Researcher: The target is ribonuclease VapC from Solirubrobacterales: MKRLLFDTNVFVYAMGRPHPLREPCIALLEDLVRSELHGEVSADLLQEFCHQRHRQTRDRARAAADARDLADIVTVHDVTRADAHMGLDLYAESARLDPTDALFAATALRRGIDTIISADRAFEGIPGLRRVDPLDEPAVAALRDL

The starting minibinder is: RREFDRILKELREIAEDAAKRYLEENGYDDDDDDFYSVFDHYYLVLARRARKLYDEVGNEDEVIEYFRRQ

This is the structural model for those sequences.
Amino acid sequence: MKRLLFDTNVFVYAMGRPHPLREPCIALLEDLVRSELHGEVSADLLQEFCHQRHRQTRDRARAAADARDLADIVTVHDVTRADAHMGLDLYAESARLDPTDALFAATALRRGIDTIISADRAFEGIPGLRRVDPLDEPAVAALRDL
Amino acid sequence: RREFDRILKELREIAEDAAKRYLEENGYDDDDDDFYSVFDHYYLVLARRARKLYDEVGNEDEVIEYFRRQ
């Protein structure tokens, strides 16, 4: 099964207010639950997701539980010093990546993962890494066949 | 053909009903942003539990029946 790194925004759109990205991101989450896609994340994603869920719910226990449940349906990678160093290199050379995005890109590249699922165009143009937009139905469908 | 599709359809309905009940008990409207937040919580919880149960029993009908009894 093809290895896919997921950005936080996929799960935030899947679990939030109505938005054009909501249903496509729910479908991706459902693909992960049914094992049609194999999803991987940096452990740092769980912290970011928990923060966003707390902003939405104002309920600390629910936010933590949602992040823990997400961690059970994806592969979670430790954040290593090597990940952080490559992330800093990518950040320093990029005009668009913020430090969190750069860490996610480093996490993918260091593990031989060539595809990130993200609504954020900041991931465009990173050598060795392809962004798949959740709104790009043909691209997402093609991933299910790998 | 997607494995698990029947399970997820049932779980969406169960989560919707649970979220509506929760909001009614707490004085909220179904159209409130709180509905989506509560629904998403229940749906994620149920989907994770159903995935684990399906991995153990390998049968959609048994998983659906389990959650219908809840």
């Amino acid at each position: 099964m093809k290895r896919l790194l997921f950005d936080t925004n996929v799960f935030v759109y899947a679990m939030g207010r109505p938005h054009p990205l909501r249903e496509p991101c729910i479908a991706l989450l459902e693909d992960l639950v049914r094992s049609e896609l194999h999803g991987e994340v940096s452990a740092d994603l769980l912290q970011e997701f928990c923060h966003q869920r707390h902003r939405q719910t104002r309920d600390r226990a629910r936010a933590a539980a949602d992040a823990r449940d997400l961690a059970d349906i994806v592969t979670v990678h430790d954040v290593t010093r090597a990940d952080a160093h490559m992330g800093l290199d990518l950040y320093a050379e990029s005009a668009r990546l913020d430090p969190t995005d750069a860490l996610f890109a480093a996490t993918a590249l260091r593990r031989g993962i060539d595809t990130i699922i993200s609504a954020d165009r900041a991931f465009e143009g990173i050598p060795g890494l392809r962004r798949v937009d959740p709104l790009d139905e043909p691209a997402v469908a093609a991933l299910r066949d790998l | 053909r997607r494995e698990f599709d029947r399970i997820l359809k049932e779980l969406r309905e169960i989560a919707e009903d649970a979220a509506k009940r929760y909001l009614e008990e707490n004085g909220y409207d179904d159209d409130d942003d709180d509905f989506y937040s509560v629904f998403d919580h229940y749906y994620l919880v149920l989907a994770r539990r159903a995935r684990k149960l399906y991995d153990e029993v390998g049968n959609e009908d048994e998983v659906i029946e389990y959650f219908r009894r809840q």

Modeller: All the structures and binding effects here come from computation, not measurement.

Researcher: Is the binder's Asp40Glu variant a predicted improvement or regression?

Modeller: A regression. The edit lengthens an acidic side chain in helix 2, but neither version docks convincingly, so contacts cannot explain it.

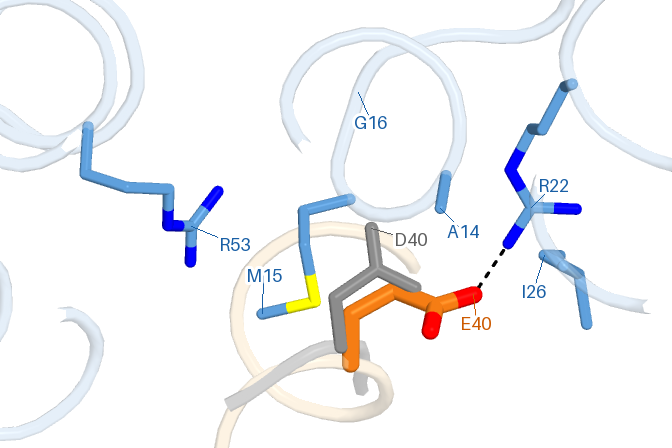
Asp40Glu with target Met15, Gly16 and Arg22, showing the old side chain in gray, the new in orange and target residues in blue. The close-ups each come from a single predicted structure, whose polar contacts are dashed; the text counts only contacts that most of the models share.

Researcher: With Arg1His/His41Tyr, is predicted binding stronger or weaker?

Modeller: Weaker. These edits, in the opening loop and helix 2, still give no reliable pose to interpret.

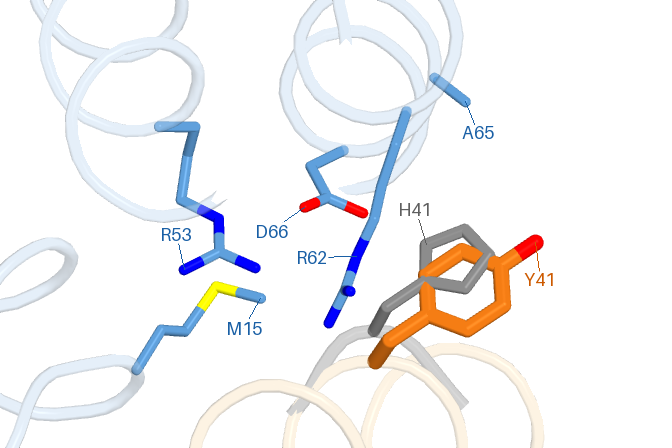
His41Tyr with target Arg53, Arg62 and Asp66.

Researcher: Does Asp5Ser/Arg12Val/Leu44Glu/Arg51Lys bind less tightly than the baseline?

Modeller: Yes, according to the prediction. The edits span helices 1 and 2, and with the placement still uncertain, none can be singled out.

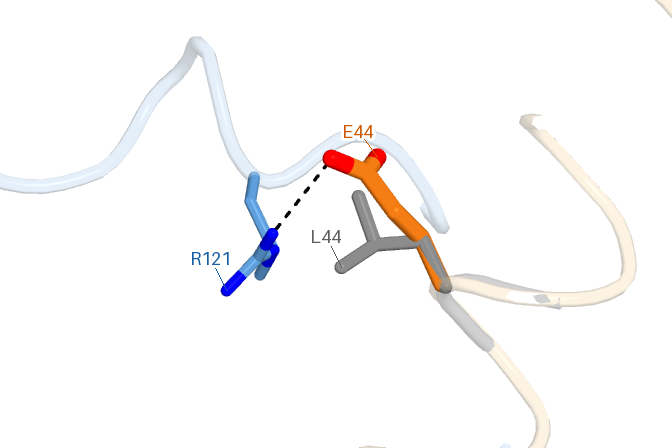
Leu44Glu with target Arg121, the old binder overlaid on the new pose.

Researcher: What does Ala47Leu do to affinity?

Modeller: It raises predicted affinity greatly. A credible pose appears, with Leu47 in helix 2 resting against target Leu29 and Val33. Leucine probably reaches a hydrophobic patch that alanine is too short to cover. This becomes the baseline.

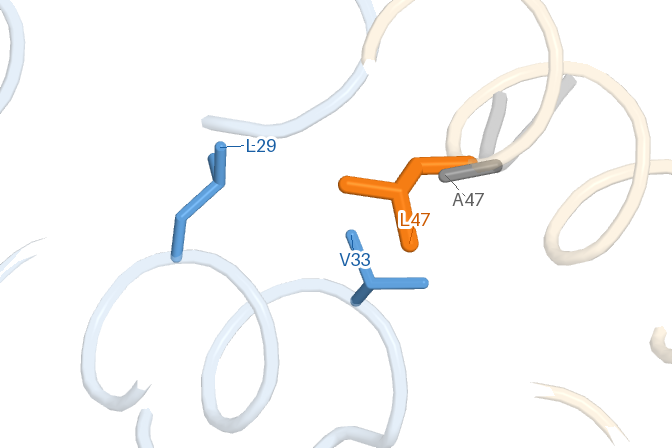
Ala47Leu with target Leu29 and Val33.

Researcher: Would you expect Asp32Glu to improve, impair or maintain binding?

Modeller: It likely maintains it. Asp32 in helix 2 has no lasting contact, and the longer glutamate only grazes target Pro18. The baseline stays.

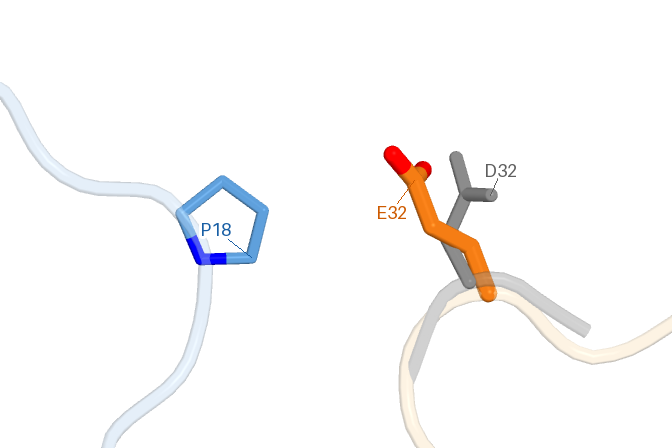
Asp32Glu with target Pro18.

Researcher: Is Arg48Tyr an improvement or a regression?

Modeller: A large predicted regression. Arg48 in helix 2 forms salt bridges with target Asp69 and Asp72. Neutral tyrosine cannot pair with those charges, which may be why the pose becomes unreliable.

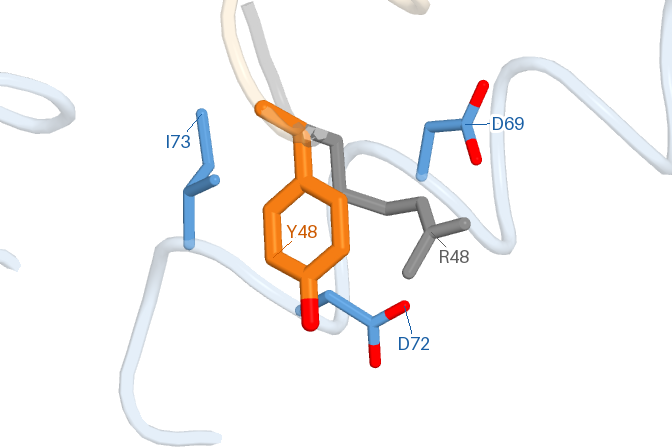
Arg48Tyr with target Asp69, Asp72 and Ile73.

Researcher: Is binding stronger or weaker with Leu8Phe/His41Ser?

Modeller: Much stronger in the model. In helix 1, Leu8 lies against target Glu30 and Arg34, and the larger phenylalanine also reaches Val33. In helix 2, Ser41 keeps histidine's contact with target Arg62 and hydrogen bond to Asp66, and adds a hydrogen bond to Arg53. Better hydrophobic coverage and a compact polar side chain could each contribute. Both edits enter the baseline.

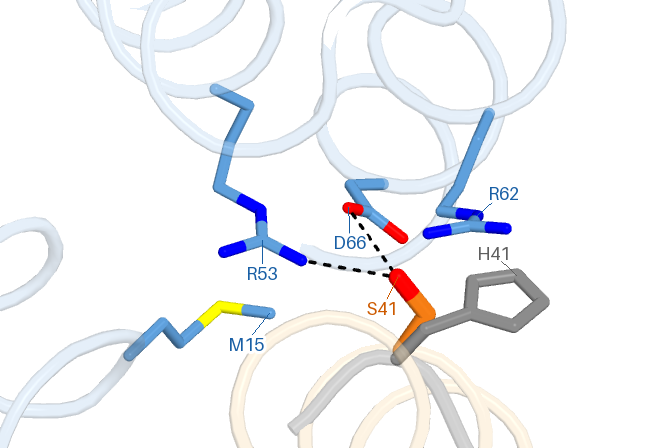
His41Ser with target Arg53, Arg62 and Asp66.

Researcher: Does Asp5Ser/Ser37Leu/Val45Ile/Arg48Lys loosen binding?

Modeller: Yes, it is predicted to. In helix 1, Ser5 gives up aspartate's salt bridge to target Arg34. In helix 2, Leu37 adds packing against target Gln56 and Thr57, Ile45 has less contact with Asp69 than valine, and Lys48 preserves arginine's salt bridges. Binder Arg2 also loses its pairing with target Glu36. The lost charge pairs may matter, but no edit is isolated.

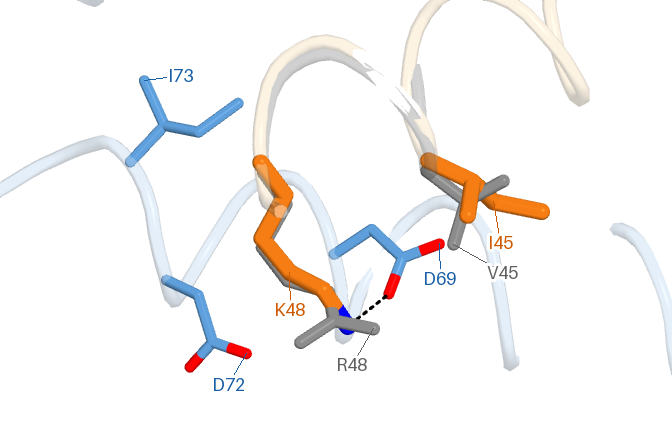
Arg48Lys/Val45Ile with target Asp69, Asp72 and Ile73.

Researcher: How does Arg51Glu affect affinity?

Modeller: It lowers the computed affinity. Arg51 in helix 2 hydrogen-bonds to target Ser35 and the backbone of Val33, while glutamate retains only the packing against Val33. Binder Arg48 also loses its bridge to target Asp72, so negative charge may be unwelcome near that acidic patch.

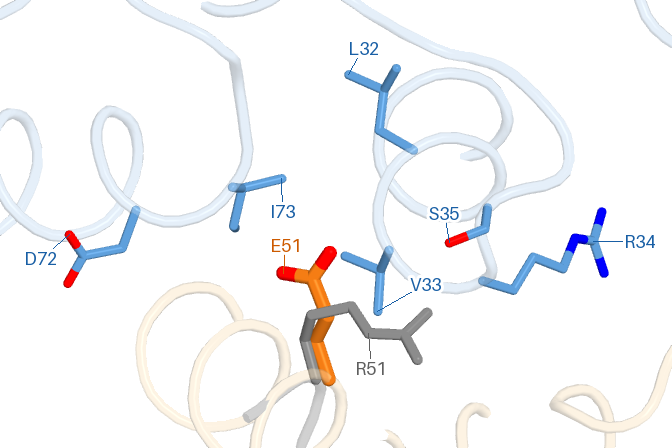
Arg51Glu with target Val33, Ser35 and Asp72.

Researcher: Should Tyr22Gln/Asp33Arg/Val38Asp/Ser41Asn improve, impair or maintain binding?

Modeller: It likely impairs it severely. Gln22 in helix 1 loses tyrosine's hydrogen bond to target Arg62. In helix 2, Arg33 trades a salt bridge with target Arg17 for a position near the like-charged Arg58, and Asn41 drops serine's hydrogen bonds to Arg53 and Asp66. Binder Asp38 gains a bridge to target Arg62, apparently too little to compensate.

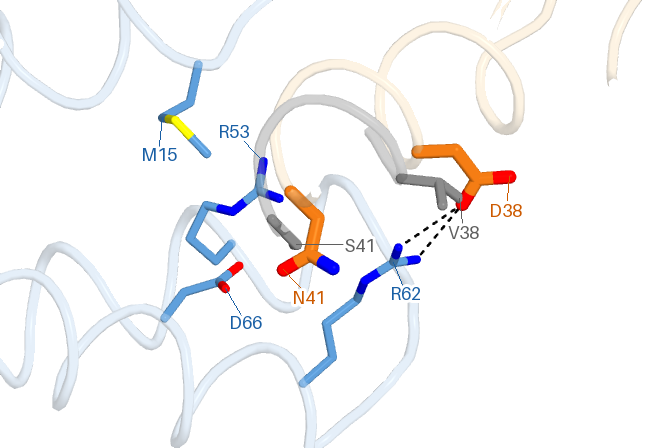
Ser41Asn/Val38Asp with target Arg53, Arg62 and Asp66.

Researcher: Is Phe8Asn/Lys52Thr a step forward or back?

Modeller: A long step back in the prediction, with no dependable pose left. Small, polar asparagine is a poor substitute for the ring covering target Glu30, Val33 and Arg34. Threonine also removes a positive charge from helix 2 near target Asp72, so either edit could be responsible.

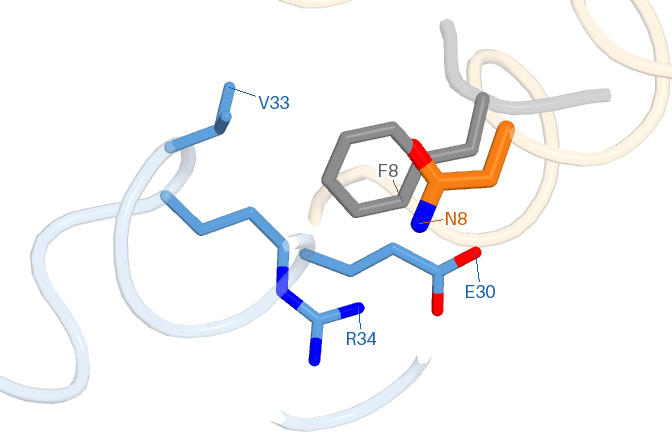
Phe8Asn with target Glu30, Val33 and Arg34.

Researcher: Is Lys52Glu alone stronger or weaker?

Modeller: Far weaker, as modelled. Lysine only brushes target Asp72, but glutamate puts a like charge beside it. Binder Phe4 also loses contact with target Val33, and Val45 with Asp69. Repulsion plausibly shifts the binder, so even a peripheral residue can matter.

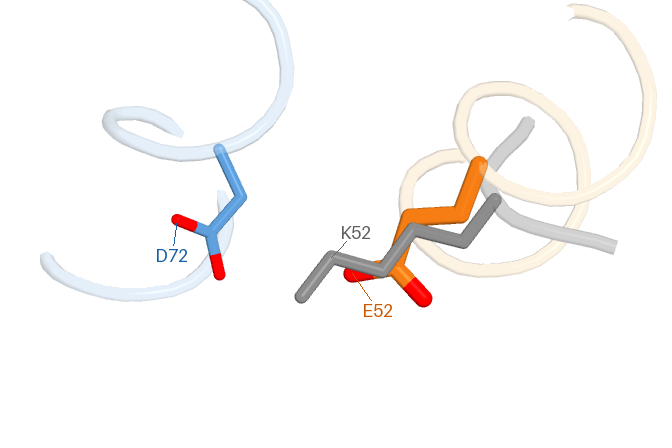
Lys52Glu with target Asp72.

Researcher: Does Tyr43Phe/Arg48Gln bind less tightly?

Modeller: Yes, much less tightly by prediction. In helix 2, Phe43 lacks the hydroxyl that hydrogen-bonds to target Glu30. Gln48 still lies against target Asp69 and Ile73 but forms no salt bridges. Shape alone seems insufficient here, though the two losses cannot be separated.

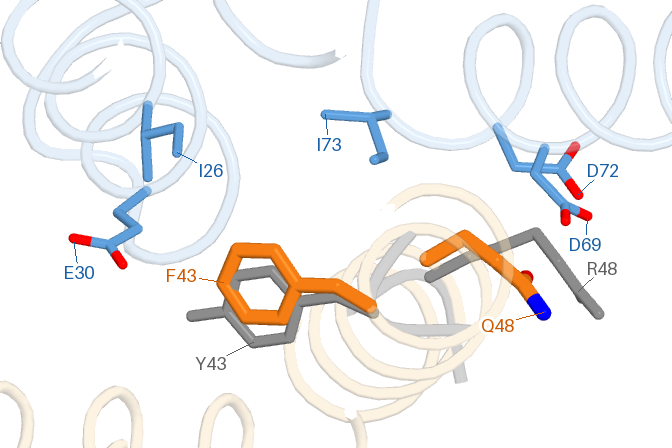
Arg48Gln/Tyr43Phe with target Glu30, Asp69 and Asp72.

Researcher: What happens to affinity with Phe4Met/Asp32Glu/Val45Ser/Arg51Lys?

Modeller: Predicted affinity rises. Met4 in the opening loop keeps phenylalanine's packing on target Val33 and Arg34, Glu32 skims Pro18, and Ser45 has less contact with Asp69. Lys51 loses arginine's hydrogen bonds but stays positive and touches target Ile73 as well as Val33. Binder Leu44 gains packing against target Phe49. Improved nonpolar fit may help, though no edit can take the credit. All four join the baseline.

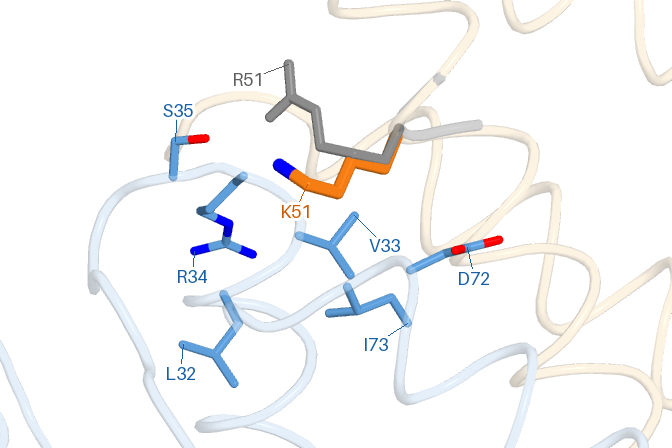
Arg51Lys with target Val33, Ser35 and Ile73.

Researcher: Do you expect Glu60Asp to improve, impair or maintain binding?

Modeller: It likely impairs it. This helix 3 position has no consistent target contact in either form. Binder Arg2 loses its bridge to target Glu36, but the contacts do not explain how a distant edit would cause that.

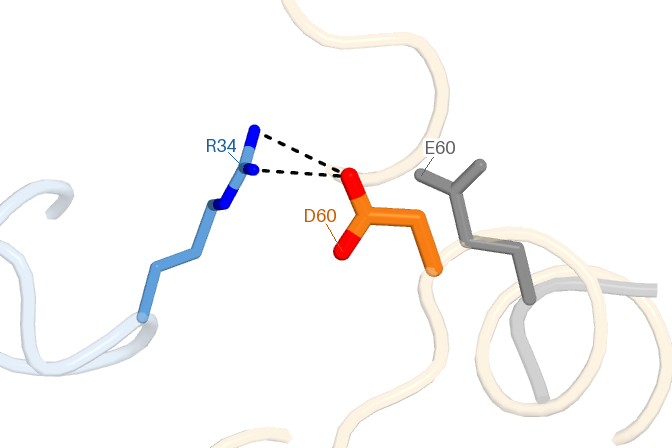
Glu60Asp with target Arg34.

Researcher: Is Arg2His/Asp5Leu/Phe39Tyr/Asp40Gln an improvement or a regression?

Modeller: A large regression in the model. His2 loses arginine's salt bridges to target Asp31 and Glu36, and Leu5 loses aspartate's to Arg34. In helix 2, Gln40 still packs on target Met15, but its backbone partner changes from Gly16 to Ala14 and the bridge to Arg22 disappears. Tyr39, like phenylalanine, hardly meets Arg22. Removing so much charge pairing probably accounts for the drop.

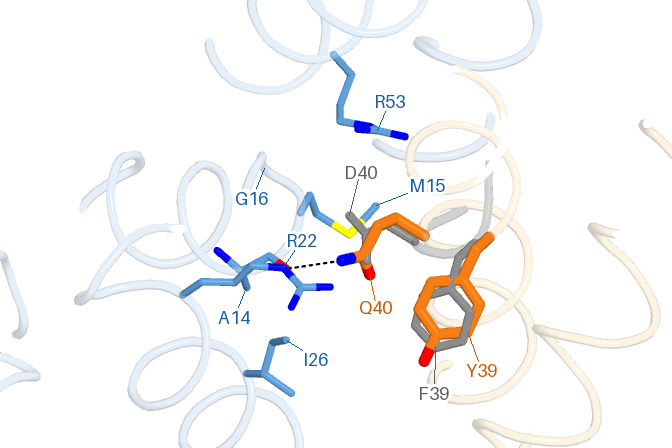
Asp40Gln/Phe39Tyr with target Ala14, Met15, Gly16 and Arg22.

Researcher: Is Glu3Lys/Tyr22His/Glu32Asp/Lys51Arg stronger or weaker?

Modeller: Neither, as predicted binding is about equal. Lys3 in the opening loop keeps its backbone hydrogen bond to target Arg34 and adds further contact there. Positions 22 and 32 remain marginal. Arg51 keeps the packing on target Val33 and Ile73 and adds a hydrogen bond to the latter's backbone. The extra contacts bring no net gain, and the baseline stays.

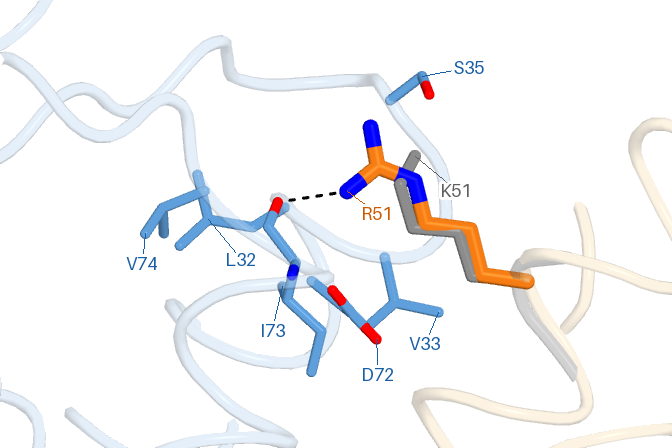
Lys51Arg with target Val33 and Ile73.

Researcher: Does Ser37Ala weaken binding?

Modeller: No, computed binding is roughly unchanged. Alanine loses the hydrogen bond to target Arg62, while this position's backbone still bonds to Arg53. The hydroxyl seems dispensable, though the baseline keeps serine.

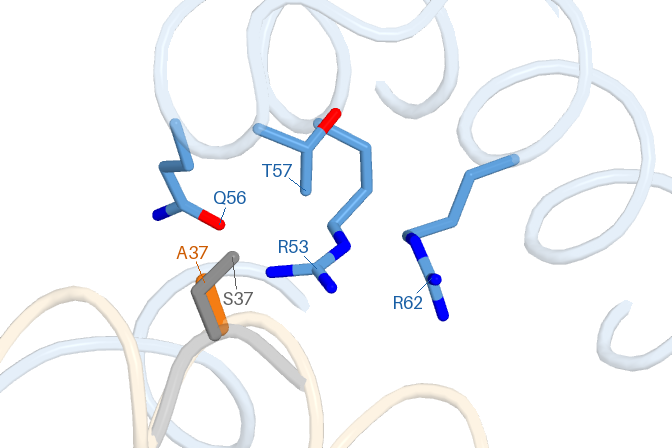
Ser37Ala with target Arg53 and Arg62.

Researcher: Which design comes out best overall?

Modeller: The one combining Ala47Leu, Leu8Phe/His41Ser and Phe4Met/Asp32Glu/Val45Ser/Arg51Lys, which has a confidently modelled interface and far better predicted binding than the start: RREMDRIFKELREIAEDAAKRYLEENGYDDDEDDFYSVFDSYYLSLLRRAKKLYDEVGNEDEVIEYFRRQ

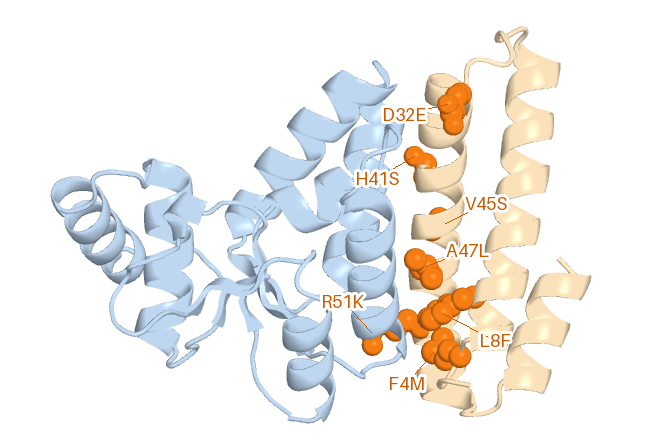
The final complex, with the target pale blue, the binder pale orange and side chains differing from the start as orange spheres.

Researcher: What does this target want from a binder?

Modeller: The predictions favor hydrophobic cover around target Leu29 and Val33. Leucine at binder position 47 has the clearest support, joined by Phe8 and Met4, while Leu44 sits against target Met15 and Phe49.

They also favor positive side chains at binder positions 48, 51 and 52, toward the target's acidic Asp69 and Asp72 region. Arginine at 48 supplies the salt bridges, and either lysine or arginine appears acceptable at 51.

The remaining preferences rest on combined edits and are less certain. Binder Asp5, Asp33 and Asp40 pair with target Arg34, Arg17 and Arg22 respectively, and binder Arg2 with target Asp31 and Glu36. A small hydroxyl side chain at 41 bonds to target Arg53 and Asp66, and tyrosine at 43 bonds to Glu30.

The predictions argue against glutamate at 51 or 52, a neutral replacement at 48, and stripping away the hydrophobic cover or surrounding charge pairs.